# A nanobody against a DUF3343 domain-containing protein

The starting design is a nanobody modelled against helices and adjoining loops of a DUF3343 domain-containing protein from Oscillospiraceae. All structures and binding effects described here are computed, and none has been tested experimentally.

Target: MNTTAVSMPSVTLAIKAKRMFNEQGFTCTVKRAANVSENGCTHMIVVNGAPEIVIAFLDKYNIAYGKLLGGAMPQ

Starting nanobody: QVQLVESGGGLVQPGGSLRLSCAASGFTIGNYLVAWFRQAPGKEREGVSWLSSSTGITTYVDSVKDRFTISRHNANNTVYLQMNMLKPEDTAIYYCAAIDVRKLTSGRSPFAYWGQGTQVTVSS

Numbering runs sequentially along each chain, and residues are the binder's unless marked as the target's. L33 in CDR1 rests on target I55 and A56. In CDR2, W50 covers target P51, E52, I55 and L68, while S52, S53 and S54 hydrogen-bond to target D59. CDR3 lays V101 and L104 along the target helix bearing A56 and K60.

## 1. L104I + R108D

L104 touches target A56, F57 and K60, while R108 has no steady partner. The calculation finds little difference, and the starting design stays. I104 trades target A56 for I53 and keeps the backbone hydrogen bond to K60, suggesting that either hydrophobic isomer fits.

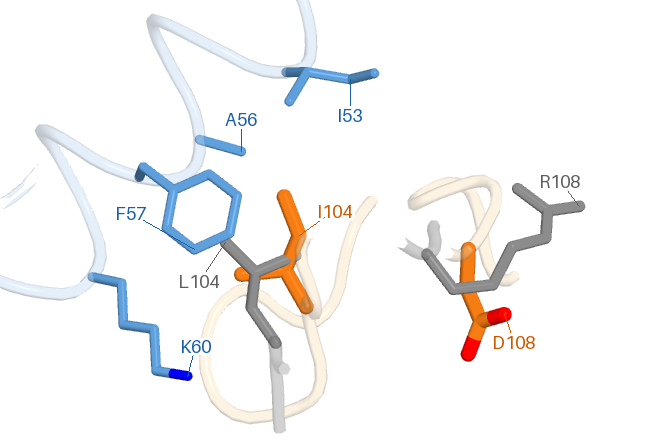
L104I and R108D near target I53, A56, F57 and K60, with old side chains gray, new ones orange and target residues blue. Here and below, any dashes link polar atoms that lie close in one sampled model; the text counts only contacts that most of the models share.

## 2. S54L + I99V + P110F

S54 hydrogen-bonds to target D59 and N62, I99 lacks steady contact, and P110 grazes target I53. The combination is strongly disfavored by the calculation and is dropped. No reliable binding geometry emerges, so the contacts cannot single out a cause.

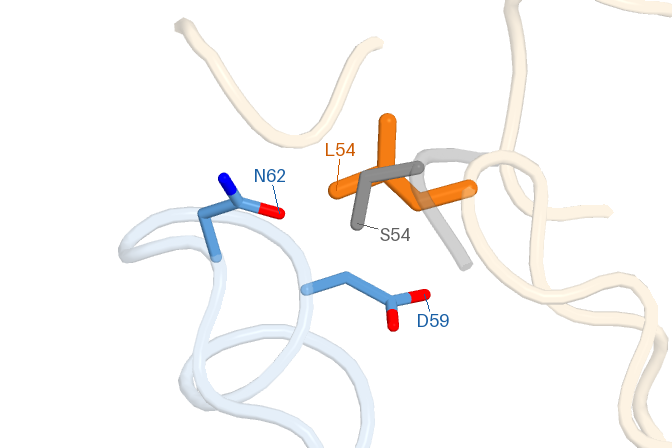
S54L beside target D59 and N62.

## 3. S52R + S54M

Both serines hydrogen-bond to target D59. Replacing them is predicted to be severely damaging, and neither mutation is kept. The binder's placement becomes uncertain, perhaps because two long side chains crowd this turn.

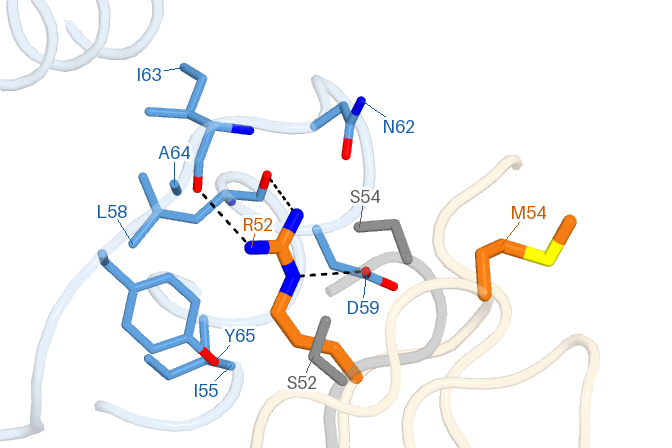
S52R and S54M near target I55, D59, N62 and Y65.

## 4. L33I + S109D

L33 rests on target I55 and A56, and S109 brushes target I53. The pair is inferior by the score and is discarded. It yields no dependable pose; isoleucine's branch near the backbone may fit poorly, though the added charge could also matter.

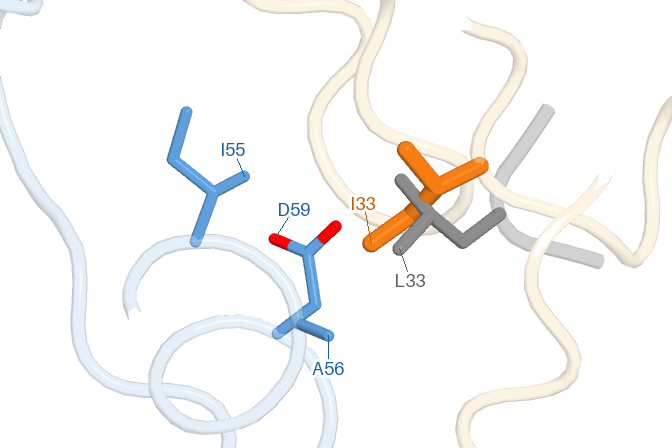
L33I opposite target I55, A56 and D59.

## 5. T55L + R102S + L104I

T55 and R102 only skim target D59 and K60, respectively, while L104 lies against target A56, F57 and K60. The modelled interface improves, making this the best design so far.

L55 reaches target N62 and A64, whereas S102 and I104 keep their predecessors' contacts. S106 gains a hydrogen bond to target Q24's backbone and touches F26, although S52 and S54 lose bonds to target D59. Leucine's greater reach plausibly helps, but its contribution is not isolated.

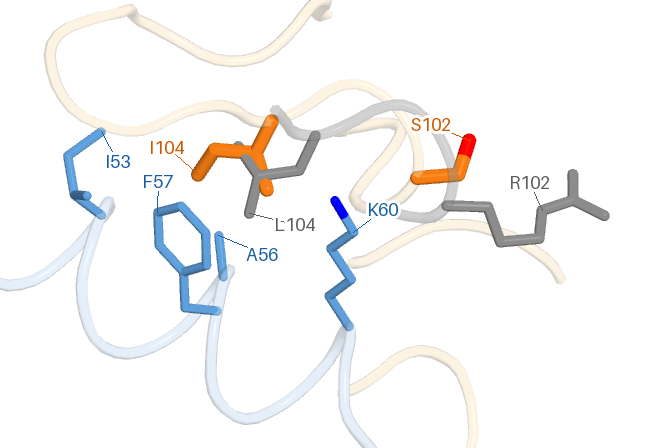
L104I and R102S near target I53, A56, F57 and K60.

## 6. S106D + R108H

S106 bonds to target Q24's backbone and touches F26; R108 grazes target I53. Predicted binding is essentially unchanged, and neither mutation is adopted. D106 loses both contacts and merely brushes target F57, suggesting that the serine's hydrogen bond is dispensable.

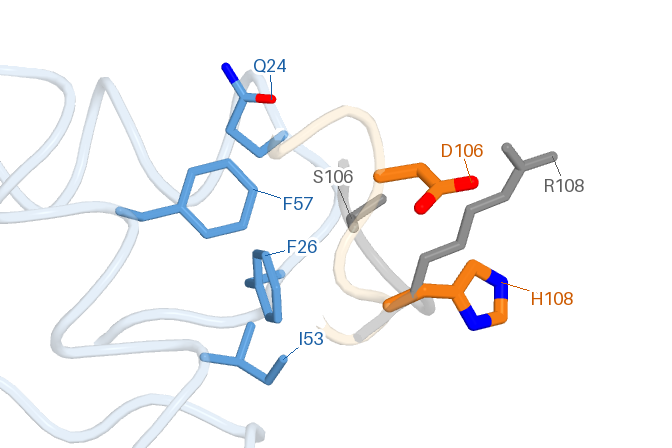
S106D and R108H near target Q24, F26, I53 and F57.

## 7. S53A + S54L

S53 hydrogen-bonds to target D59 through side chain and backbone, and S54 bonds to target N62. The pair is predicted to be advantageous and joins the best design so far.

The backbones of A53, L54 and L55 now all bond to target D59, with S52, L54 and L55 nestled against it, while V101 loses target D59 and K60. Main-chain groups apparently satisfy the aspartate without serine hydroxyls. S54L also appeared in step 2, so its effect probably depends on the accompanying residues.

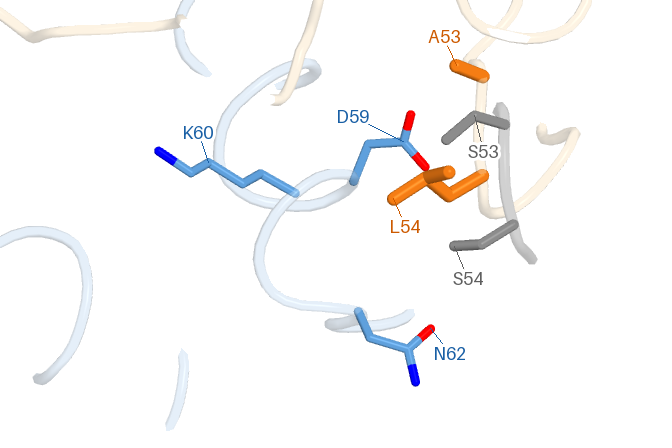
S54L and S53A around target D59, K60 and N62.

## 8. L33I + I104S

L33 touches target I55 and A56, and I104 touches target A56 and F57. The modelled interface deteriorates sharply, and the pair is rejected. No credible pose remains, possibly because reshaping one hydrophobic contact and shrinking another leaves the helix poorly covered.

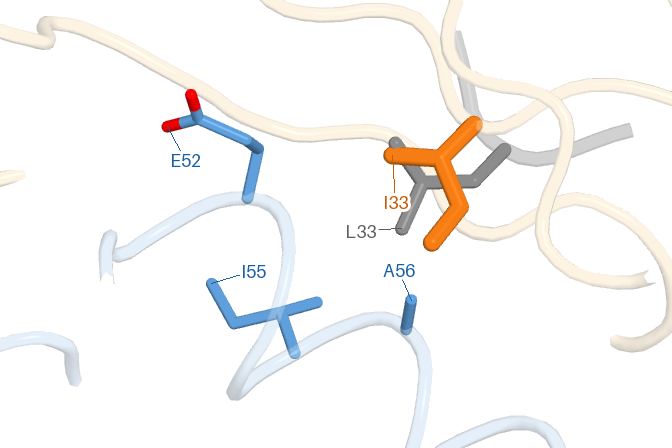
L33I facing target E52, I55 and A56.

## 9. L55W + S102N

L55 bonds through its backbone to target D59 and touches D59, N62 and Y65; S102 skims target K60. This variant is far inferior by the score and is set aside. W55 lies against target N62, I63 and A64, and both it and L54 lose their backbone bonds to target D59. The bulky indole probably displaces the turn.

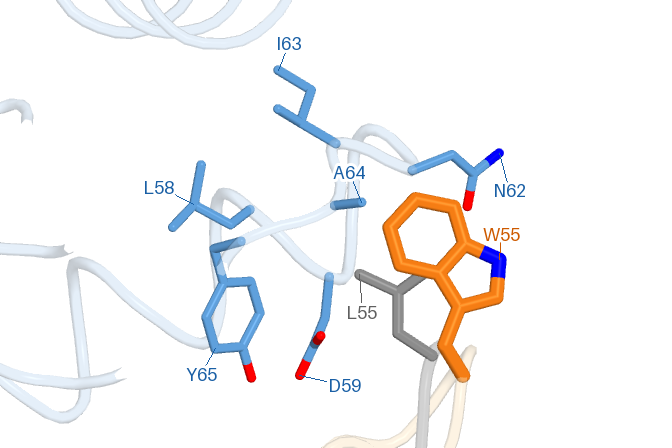
L55W near target D59, N62, I63, A64 and Y65.

## 10. S102N + I104L

S102 lightly contacts target K60, and I104 meets target A56 and F57. The changes are predicted to be tolerated, without a gain, and are not retained. L104 adds target K60, while N102 has no steady partner. Asparagine's apparent harmlessness points to tryptophan as the problem in step 9.

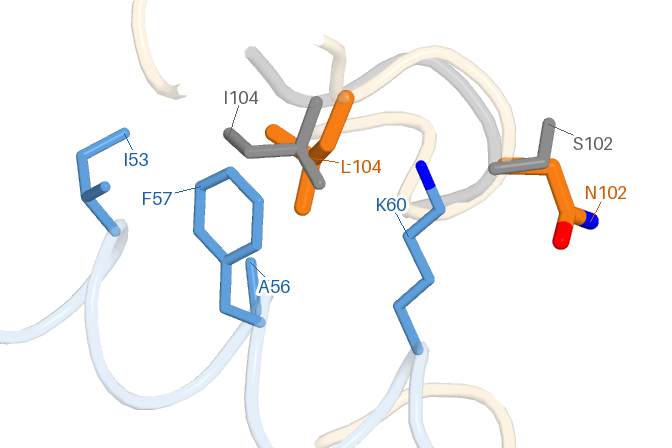
I104L and S102N near target I53, A56, F57 and K60.

## 11. S52T + A53G + I104Y

S52 rests against target D59, A53 bonds to it through the backbone, and I104 covers target A56 and F57. The calculation heavily disfavors the trio, which is dropped.

The binder shifts: T52 meets target I55 and bonds to Y65, and Y104 moves to target I53. G53 keeps its bond, but L55 loses its own, and L33 and W50 lose target A56 and I55, respectively. Tyrosine's bulk or the altered turn could drive the movement.

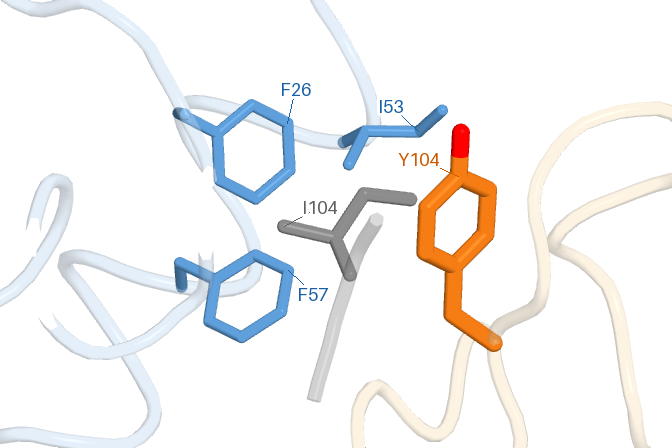
I104Y near target F26, I53 and F57, with the old binder laid onto the new pose.

## 12. L33I + S102T

L33 sits on target I55 and A56, while S102 grazes target K60. The predicted damage is large, and both mutations are discarded. As with every L33I variant, the pose is unresolved. Since position 102 accepts other residues, the likeliest explanation is that this helix face needs leucine's shape.

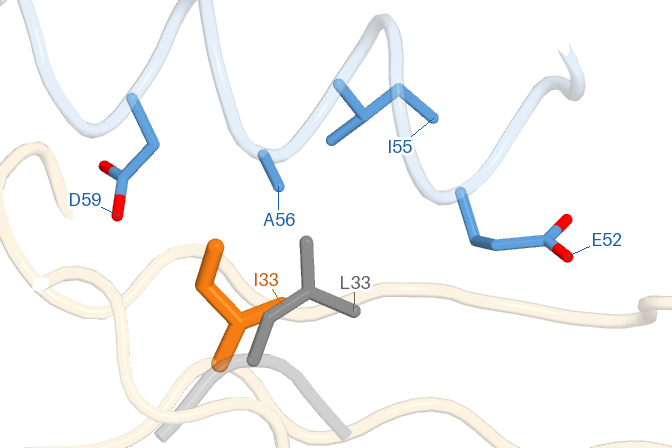
L33I near target E52, I55, A56 and D59.

## 13. I57L + S102K + F111I

I57 touches target Y65, S102 skims target K60, and F111 meets target E52. The result is about level by the score, so the best design so far stands. L57 keeps target Y65 and L54 gains target K60, while I111 loses steady contact. These positions seem permissive, although small effects could cancel.

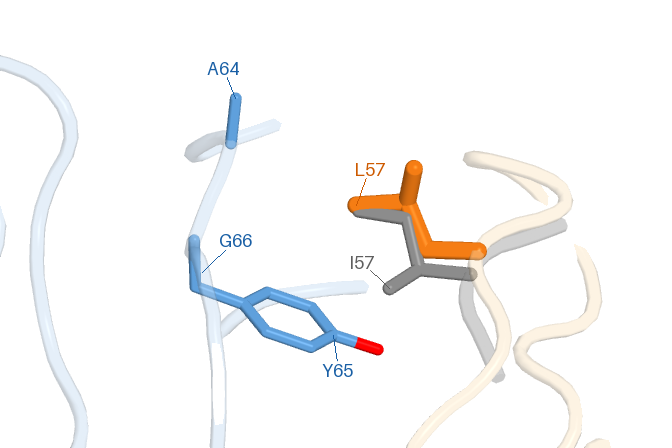
I57L beside target A64, Y65 and G66.

## 14. S106V + S109N

S106 bonds to target Q24's backbone and touches F26, whereas S109 has no steady partner. The calculation favors the pair, and both are carried forward. V106 lies against target Q24 and F26, W50 gains a hydrogen bond to target E52, and N109 remains unengaged. Valine's nonpolar surface may suit the aromatic neighbor, although the mutations are not tested separately.

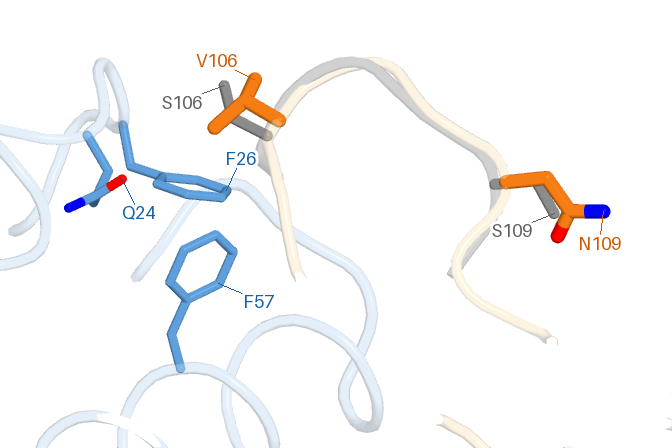
S106V and S109N near target Q24, F26 and F57.

## 15. T59I + I99F

T59 contacts target L68, and I99 contacts target E52. With both replaced, the modelled interface deteriorates greatly, and neither is kept. The binder cannot be placed reliably; extra bulk may obstruct the fit at either site.

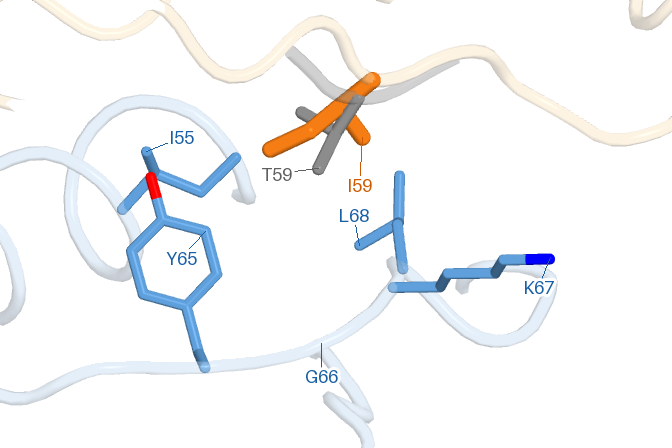
T59I near target I55, Y65 and L68.

## 16. S52L + L54F

S52 and L54 both press against target D59, and L54's backbone bonds to it. The variant is much inferior by the score and is abandoned. Its pose is uncertain. Every enlargement at position 52 accompanies a large predicted loss, hinting at limited room, though none is made alone.

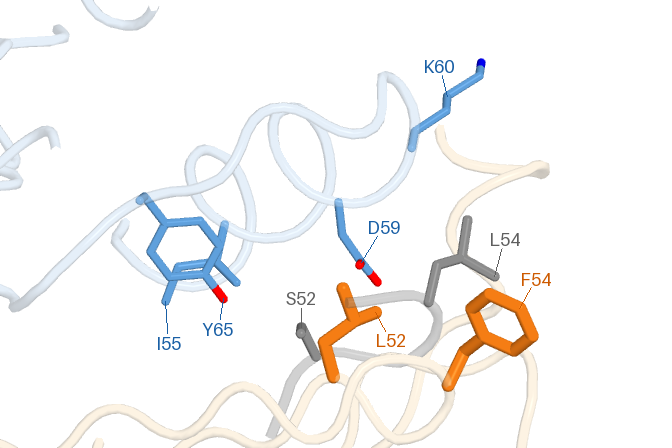
S52L and L54F near target I55, D59, K60 and Y65, with the variant laid onto the earlier design's pose.

## 17. L54Y + T59G

L54 touches target D59 and bonds to it through the backbone, while T59 rests on target L68. The pair is disfavored by the calculation and is not adopted. Y54 still touches target D59, but its backbone bond and L55's disappear, and G59 scarcely reaches target L68. A disturbed turn and lost side-chain contact could both contribute.

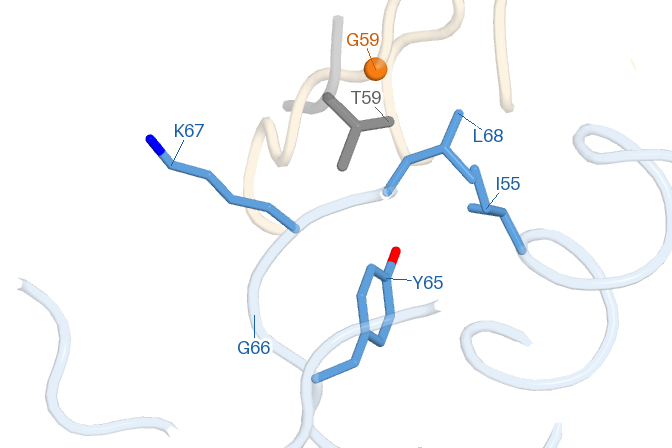
T59G near target I55, Y65 and L68.

## 18. L54T + L55R + I57V

L54 and L55 hold target D59 through backbone bonds and close contact; L55 also meets target N62 and Y65, and I57 touches Y65. The set is predicted to be highly damaging and is rejected. T54 loses steady contact, R55 only bonds to target N62, and V57 retains target Y65. Losing the grip on target D59 is the likely cause.

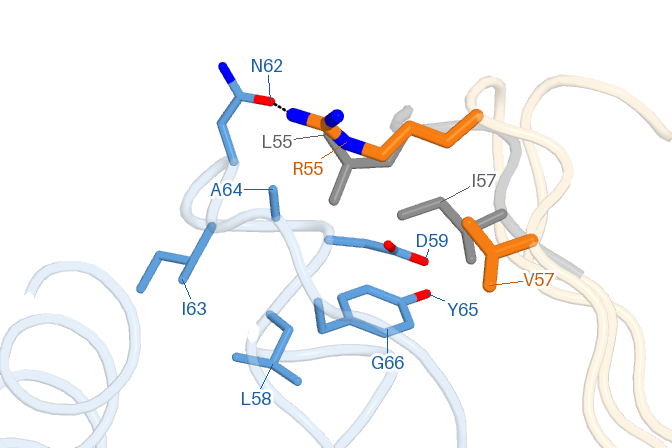
L55R and I57V near target D59, N62, A64 and Y65.

## What this target wants

The best design overall comes from step 14 and carries S53A + S54L + T55L + R102S + L104I + S106V + S109N. It is far superior to the start by the score, with moderate confidence in its predicted interface.

Final nanobody: QVQLVESGGGLVQPGGSLRLSCAASGFTIGNYLVAWFRQAPGKEREGVSWLSALLGITTYVDSVKDRFTISRHNANNTVYLQMNMLKPEDTAIYYCAAIDVSKITVGRNPFAYWGQGTQVTVSS

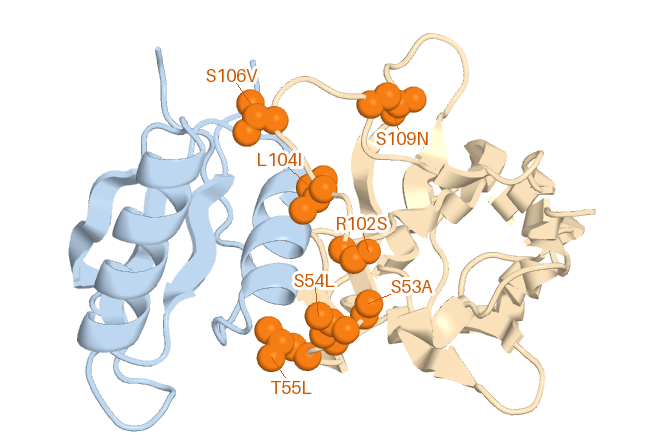
The final complex, with the target pale blue, the binder pale orange and side chains that differ from the start as orange spheres.

The predictions favor a CDR2 turn that surrounds target D59 with backbone hydrogen bonds, with small residues at 52 and 53 and leucines at 54 and 55. They also favor nonpolar cover for the target's helical face: L33 on I55 and A56, W50 across P51, E52, I55 and L68, and leucine or isoleucine at 104 on A56 and F57. Valine at 106 appears to suit target Q24 and F26, as does an aliphatic residue at 57 for target Y65. Positions 102 and 108 seem permissive.

The calculation disfavors variants carrying isoleucine at 33, larger residues at 52, aromatics at 54 or 55, arginine at 55, serine or tyrosine at 104, or the replacements tried for T59. Because these mutations all come in combinations, each individual preference remains an inference.